# Fitting an antibody to the strands and loops of an ACT domain

How can an antibody cover a surface where hydrophobic side chains lie among small polar groups and charges of both signs? Burying the former is favorable, but stripping water from the latter costs energy unless they find new partners. That is the problem posed by this site on an ACT domain-containing protein from Eubacteriales.

Target sequence: MAIRQVSVFVENRPGKLHETLKMIADSGLNIRALSIAETKDFGILRLITSDTPKTIEVLSKESIINTTTVIAAKLEDRVGALCYVLDFLAQAEVNIEYIYAFTASEDFGAYVVIRVDDAQKAEEVLKAHNIPTLCEDDIKDI

Starting antibody Fv: VH: EVQLVESGGGLIQPGGSLRLSCAASGLTSDGNFMHWVRQAPGKGLEWVSVLFASGSADYADSVKGRFTISRNNSKNTLYLQMNSLRAEDTAIYYCARMGRGELDSWGQGTLVTVSS VL: DIQMTQSPSSVSASVGDRVTITCRASQGDYNDPAWYQQKPGKAPQLLIYATYLLQSGVPPRFSGSGSGTDFTLTITSLQPEDFASYYCQQIDEGLRLTFGGGTKVEIK

Modelled complex:
Amino acid sequence: MAIRQVSVFVENRPGKLHETLKMIADSGLNIRALSIAETKDFGILRLITSDTPKTIEVLSKESIINTTTVIAAKLEDRVGALCYVLDFLAQAEVNIEYIYAFTASEDFGAYVVIRVDDAQKAEEVLKAHNIPTLCEDDIKDI
Amino acid sequence: EVQLVESGGGLIQPGGSLRLSCAASGLTSDGNFMHWVRQAPGKGLEWVSVLFASGSADYADSVKGRFTISRNNSKNTLYLQMNSLRAEDTAIYYCARMGRGELDSWGQGTLVTVSS
Amino acid sequence: DIQMTQSPSSVSASVGDRVTITCRASQGDYNDPAWYQQKPGKAPQLLIYATYLLQSGVPPRFSGSGSGTDFTLTITSLQPEDFASYYCQQIDEGLRLTFGGGTKVEIK
């Protein structure tokens, strides 16, 4: 099952990113993955946390947010592991929009967050090739 | 509390120009994203424009090139300059603030009528 | 651009009834819509954001749900003050907004 990324639209202003991350920490939420993308007029902070509904509640008080479906796929610790995963998606004609690293501990394993145009198809393809993916319950108690 | 009051609407002939104002109070200094949304008589809501904190803007295709959104920070006032007006621009125009996810504060609207 | 298809365009119901309004997005990206209520002669007001979160002051008889491209606003016990038009709305990564066509709720 896919997971939800929270996207926070951040004005390009000193200290705003720190304020946002501080609100998350003060609420007892752990960041499992993050990425920052920028446009000319604002930044987009992409987050996977330990509690998606609570993240939405906390951040929506002062920030423009949205959520997006993404996939967290397991990577083996060896040369070419990411290409191996991405090759299956490419063969299935699943378009990859962006990728970023999952920041979970070593005990949890290495994962990559992948945004695709068809999350259901991507999950089916990865399952057919025995590539583990995370669901929302998996990220709560890491 | 955020309060938004639009003004400047009225009757104008096609091809004319009009400037709408939105007086704002209660906005934070962080530069909230401000929008104009319109509603033709008996019709639904239509997004018109957004003003970013940087001062740049984006527009619906139907108004791009004819409308300009701007603000005067010393007066806490948002503007919509409407040029080359057409009959299909007839609507109530609302200013709105995007501050907590979506448009959480709206003005009462000002009517623009474009007819011969 | 995201297109939002809202249905029904109108509904006639009695006080106490359950009313369901649906909204379908043409794309699943940034798919957590807001819902607005607009009473006759008044400006719209935010009811629900992020699919299911109630704006402050909104009665608990309103609820939102859905995922992917399909979203629902539900009023579980219609009250006389709920006579209004309702709109769903999404945003894209450029903060451009798209509204559904609206649903007029009429009380019999």

Every structure and outcome here is computed, and none comes from measurement. Binder residues carry H: for the heavy chain or L: for the light chain, target residues have no prefix, and numbering is sequential along each chain. Each variant is made from, and compared with, the best design so far.

## CDR-H3 and the light-chain loops

Problem: What happens with H:G101D/L:L95Y, which enlarges a residue in each of CDR-H3 and CDR-L3?

Solution: Predicted affinity falls, and the starting design stays. Originally H:G101 lies lightly against S60 and S63 to I65, while L:L95 rests on F9 and F42. The variant cannot be placed reliably on the target, so its contacts offer no explanation.

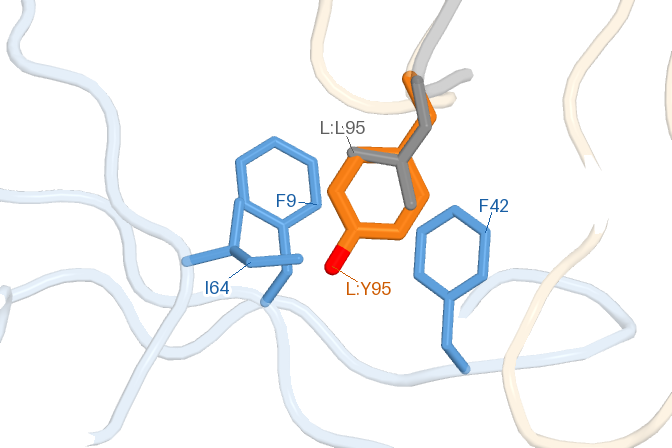
L:L95Y beside F9, F42 and I64, with the old side chain gray, the new one orange and target residues blue. These views use one predicted model apiece and draw its polar contacts as dashes; the discussion ignores those that don't recur across predictions.

Problem: How does H:M98W/H:R100D, a larger hydrophobe and a charge reversal in CDR-H3, fare?

Solution: Predicted affinity is about the same, and neither mutation is kept. Tryptophan covers I64 as methionine did. The aspartate gives up the arginine's contact with K61 and sits near the like-charged E62. A new backbone hydrogen bond from H:G101 to S60 and contact between L:L53 and E57 may compensate.

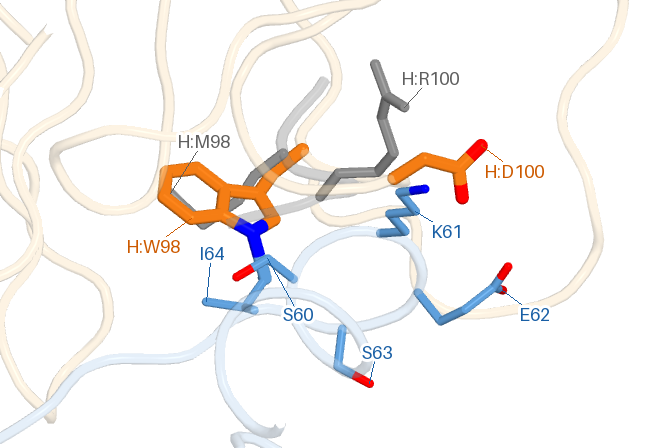
H:M98W/H:R100D with the target stretch from S60 to I64.

Problem: What does L:N31G/L:D32L do in CDR-L1?

Solution: Predicted affinity rises sharply, and both mutations are carried forward. L:D32 formed a salt bridge with R4 and a hydrogen bond with T67; leucine instead nestles among I56, I65, N66 and T67. Position L:31 makes only glancing contact either way. Burying a hydrophobic side chain here plausibly outweighs the lost ion pair, although the glycine's share cannot be separated.

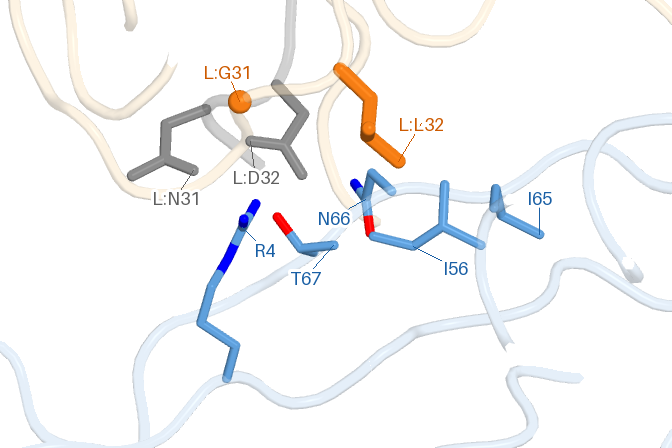
L:N31G/L:D32L with R4, I56, I65, N66 and T67.

Problem: What follows from H:R100Y/L:G31E/L:I91V, spread over CDR-H3, CDR-L1 and CDR-L3?

Solution: The combination is predicted to weaken binding and is dropped. Tyrosine lies along S60 to S63 but lacks the arginine's hydrogen bond to the E62 backbone. Valine keeps a backbone hydrogen bond to N66 while losing the isoleucine's packing there. These losses may outweigh the glutamate's new salt bridge with R4 and hydrogen bonds to N66 and T69.

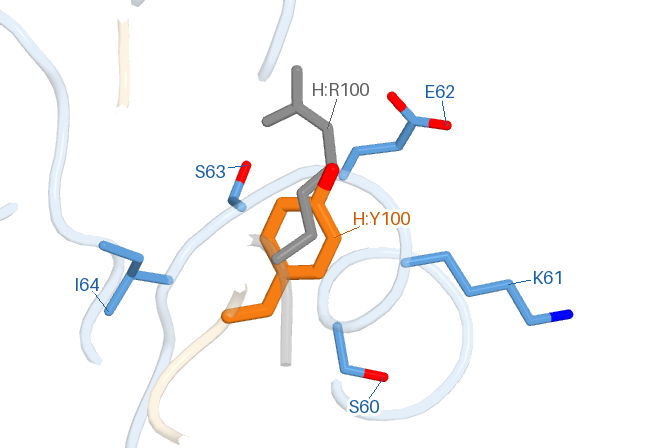
H:R100Y beside S60 to I64, with the old binder laid onto the new pose.

## Aromatic positions and their polar surroundings

Problem: How does the design respond to H:F52Y/L:L53K, in CDR-H2 and CDR-L2?

Solution: Predicted affinity decreases, so the pair is set aside. Either ring at H:52 sits against D41 and F42. Where leucine only grazed E57 and S60, lysine makes a salt bridge with the first and a hydrogen bond with the second, while L:Y49 loses contact with S60. These mostly favorable-looking contacts do not readily explain the decline.

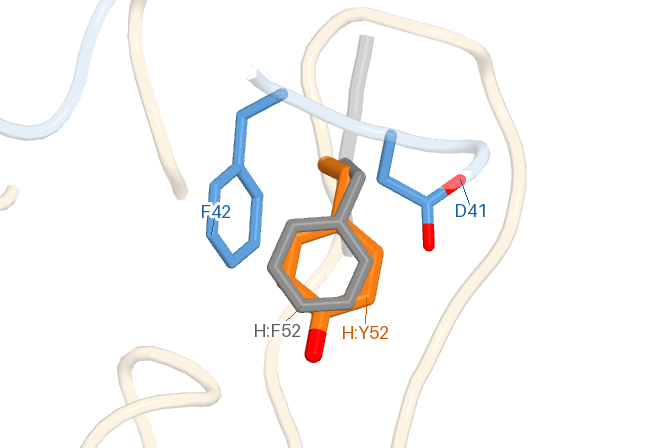
H:F52Y next to D41 and F42.

Problem: What is the effect of H:F33Y/L:Y30D, in CDR-H1 and CDR-L1?

Solution: Predicted affinity increases, making this the best design so far. The ring at H:33 stays on I64. L:Y30 merely brushed the target, whereas aspartate fits against R4, T67 and T68 and forms a salt bridge with R4. The L:G31 backbone also gains a hydrogen bond to T67. Giving R4 an acidic partner again is a likely contributor, though neither mutation is tested alone.

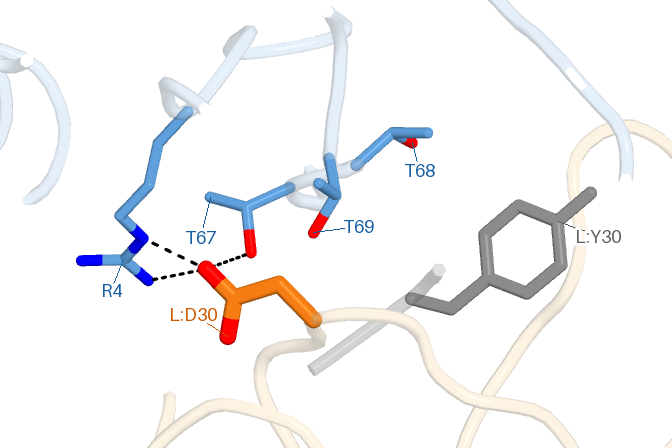
L:Y30D with R4 and T67 to T69, the old binder superimposed on the new pose.

Problem: What comes of H:R100Y/L:E93Y, which puts tyrosines in CDR-H3 and CDR-L3?

Solution: Predicted affinity falls, and both are discarded. H:Y100 remains against K61 to S63 without the arginine's hydrogen bond to the K61 backbone. L:Y93 reaches F9 and hydrogen-bonds to S7, T68 and the T67 backbone, but gives up the salt bridge with R46. Nearby, L:G31 loses its bond to T67 and L:I91 its packing against N66, suggesting that the ring gains contacts at its neighbors' expense.

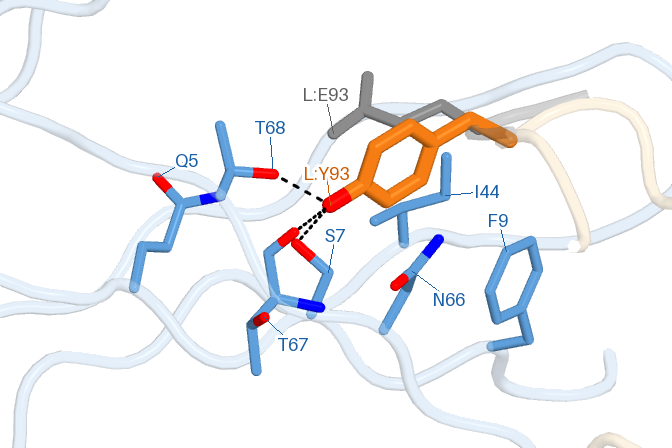
L:E93Y among S7, F9, I44 and N66 to T68.

Problem: Where does H:F52Y/H:S56N/L:I91F, in CDR-H2 and CDR-L3, lead?

Solution: It is predicted to strengthen binding, and all three mutations are kept. L:F91 preserves the isoleucine's contacts with N66 and extends to F9 and I64. H:N56 hydrogen-bonds to D41 as serine did and adds packing, while H:Y52 keeps the same partners, D41 and F42. An aromatic ring spanning hydrophobic target residues is an attractive explanation, but the gain belongs to the set.

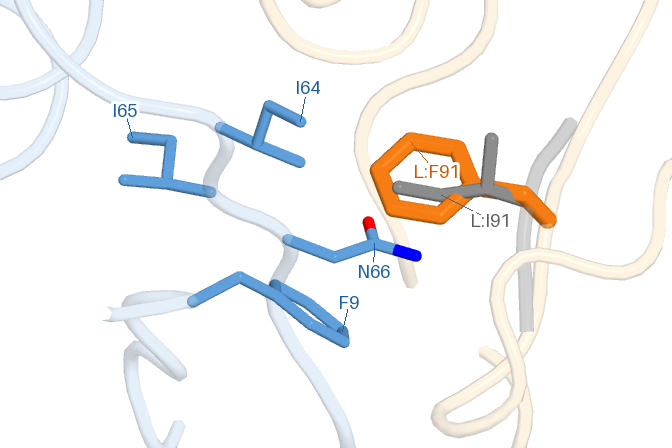
L:I91F with F9, I64, I65 and N66.

## CDR-L1 and the rim of the site

Problem: What results from H:G99M/L:D30Y/L:E93H, in CDR-H3, CDR-L1 and CDR-L3?

Solution: Predicted affinity decreases, and the variant is dropped. Methionine, like glycine, hardly reaches I64. L:Y30 bonds to T67 through its backbone but cannot pair with R4, and L:H93 trades the R46 salt bridge and packing against F9 and I44 for faint contacts. Backbone hydrogen bonds from L:G28 and L:L32 also disappear, so a generally looser light-chain fit may be responsible.

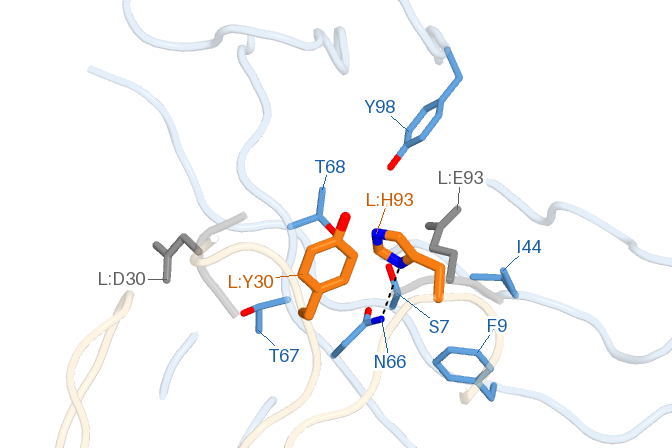
L:D30Y/L:E93H with target residues including F9, I44 and N66 to T68.

Problem: How do the conservative swaps H:D30E/L:Q27N, in CDR-H1 and CDR-L1, turn out?

Solution: Predicted affinity holds about level, and neither is adopted. H:D30 had a salt bridge with R13 but lay near the acidic E11. Glutamate makes no stable contact, so an attraction and a repulsion vanish together and may cancel. Either amide at L:27 only skims D118 and Q120.

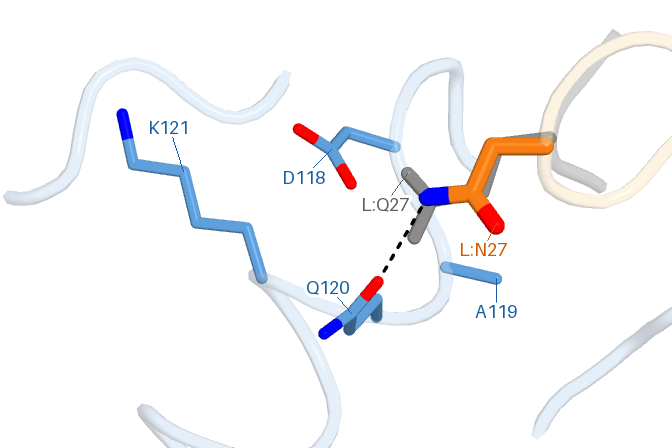
L:Q27N near D118, A119, Q120 and K121.

## CDR-H2 and the charged side chains

Problem: What happens when H:A53K/L:L53K/L:G94E adds charges to CDR-H2, CDR-L2 and CDR-L3?

Solution: Predicted affinity rises, and all three go forward. Alanine scarcely reached E11, whereas H:K53 forms a salt bridge with it, and H:D30 no longer sits close to that acid. L:K53 turns a slight touch on S60 into a hydrogen bond, L:E94 remains marginal to F42, and H:Y33 gains contact with F42. Better charge matching around E11 may help, but no mutation is isolated, and L:L53K earlier accompanied a decline.

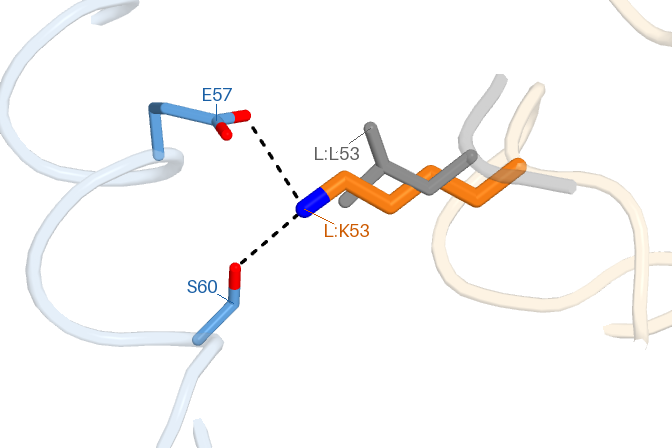
L:L53K beside E57 and S60.

Problem: What if H:K53Q/H:D58A/L:E93N removes charges from CDR-H2 and CDR-L3?

Solution: Predicted affinity hardly changes, and the best design so far stands. The salt bridges with E11 and R46 both go, although asparagine still rests against I44. Position H:58 has no lasting contact before or after. New contacts from H:R100 to S60, K61 and the I65 backbone may compensate, or these ion pairs may contribute little once the cost of shedding water is paid.

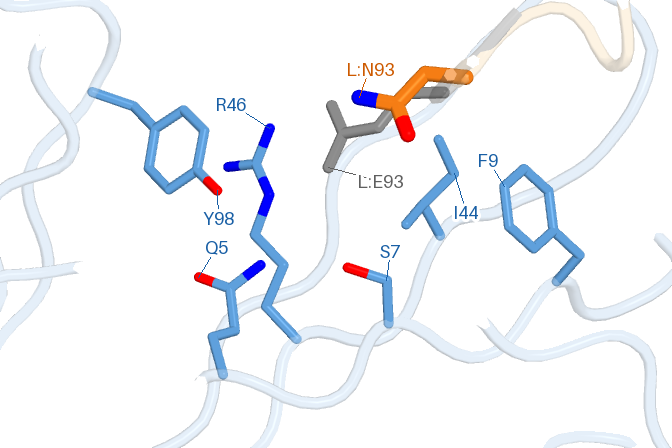
L:E93N with target residues including S7, F9, I44 and R46.

Problem: What does H:K53Q/H:S54T do within CDR-H2?

Solution: Predicted affinity is again about unchanged, and the pair is not kept. Glutamine replaces the salt bridge to E11 with a hydrogen bond and packing, and threonine engages D41 just as serine did. H:D30 also forms a salt bridge with R13. A neutral polar partner therefore seems adequate for E11.

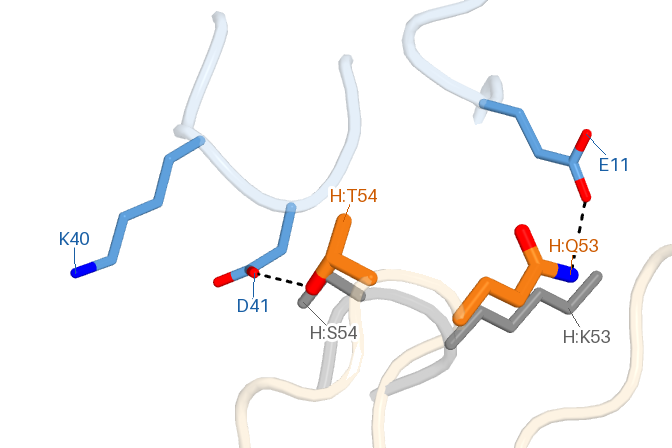
H:K53Q/H:S54T with E11, K40 and D41.

## The light chain along the target strands

Problem: How does H:K53Y/H:G101Y/L:D29R, across CDR-H2, CDR-H3 and CDR-L1, fare?

Solution: It is predicted to weaken binding and is set aside. H:Y53 loses the salt bridge with E11, while H:Y101 gains packing and a hydrogen bond at K61. L:D29 paired with R115; arginine pairs with E97 instead but brings a positive charge close to R115. That repulsion may unsettle CDR-L1, since L:G28 loses its bonds to T68 and T69 and L:D30 its salt bridge with R4, though the tyrosines could also contribute.

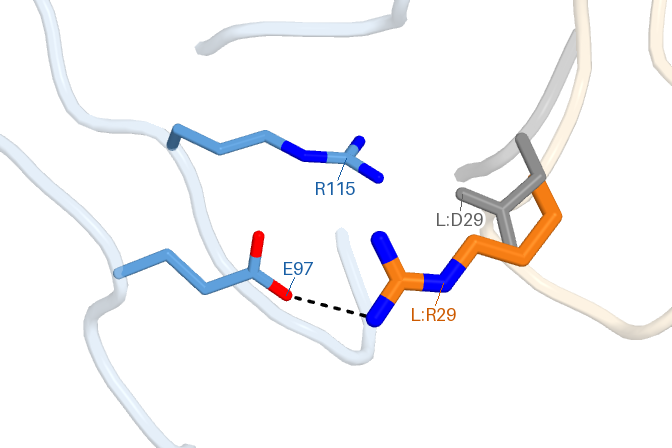
L:D29R with E97 and R115.

Problem: What is the outcome of L:G28T/L:F91M/L:D92F, in CDR-L1 and CDR-L3?

Solution: Predicted affinity falls steeply, and none is kept. The L:G28 backbone bonded to T68, T69 and R115, whereas threonine engages A119 instead. Methionine retains the phenylalanine's partners F9, I64 and N66, and L:92 goes from grazing F9 to no stable contact. H:Y33 also loses F42, and H:M98 loses I64. Glycine may permit a close backbone approach that threonine cannot, but the mutations' effects are not separable.

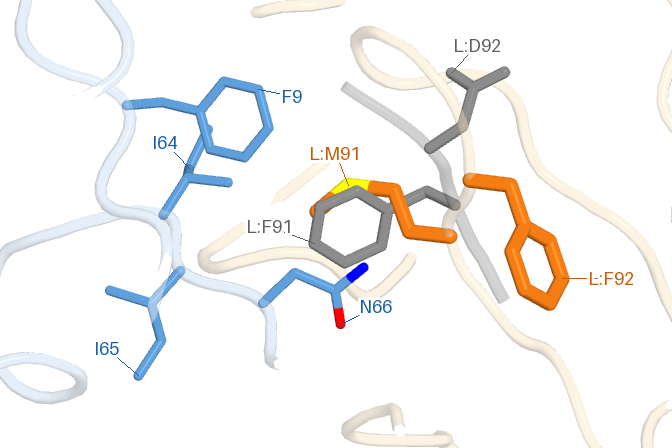
L:F91M/L:D92F with F9, I64, I65 and N66.

## The whole interface

The best design overall is the one completed by H:A53K/L:L53K/L:G94E, which also carries H:F33Y/H:F52Y/H:S56N and L:Y30D/L:N31G/L:D32L/L:I91F. Its predicted affinity is far above that of the start, and its interface is modelled with confidence.

Final sequence: VH: EVQLVESGGGLIQPGGSLRLSCAASGLTSDGNYMHWVRQAPGKGLEWVSVLYKSGNADYADSVKGRFTISRNNSKNTLYLQMNSLRAEDTAIYYCARMGRGELDSWGQGTLVTVSS VL: DIQMTQSPSSVSASVGDRVTITCRASQGDDGLPAWYQQKPGKAPQLLIYATYKLQSGVPPRFSGSGSGTDFTLTITSLQPEDFASYYCQQFDEELRLTFGGGTKVEIK

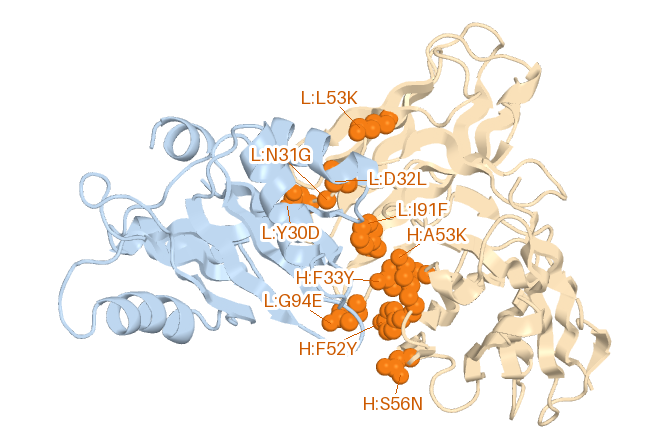
The final complex, with the target pale blue, the binder pale orange and side chains that differ from the start as orange spheres.

What does this target want from a binder? With the caution that mutations always came in groups, the predictions favor a hydrophobic center: leucine at L:32 against I56 and I65, phenylalanine at L:91 against F9 and I64, and L:L95, H:Y33, H:Y52 and H:M98 together covering F9, F42 and I64.

Beside that center, they favor a CDR-L1 whose backbone hydrogen-bonds along N66 to T69, with glycines at L:28 and L:31 and aspartates at L:29 and L:30 facing R115 and R4. Small polar side chains at H:54 and H:56 suit D41. Charge appears more negotiable at H:53 and L:93, where neutral amides are tolerated.

The predictions disfavor combinations that enlarge those glycines, replace those aspartates, or put tyrosine at H:100 or a ring at L:93. Above all, they warn against gaining side-chain contacts at the price of the backbone hydrogen bonds that hold CDR-L1 along the target strand.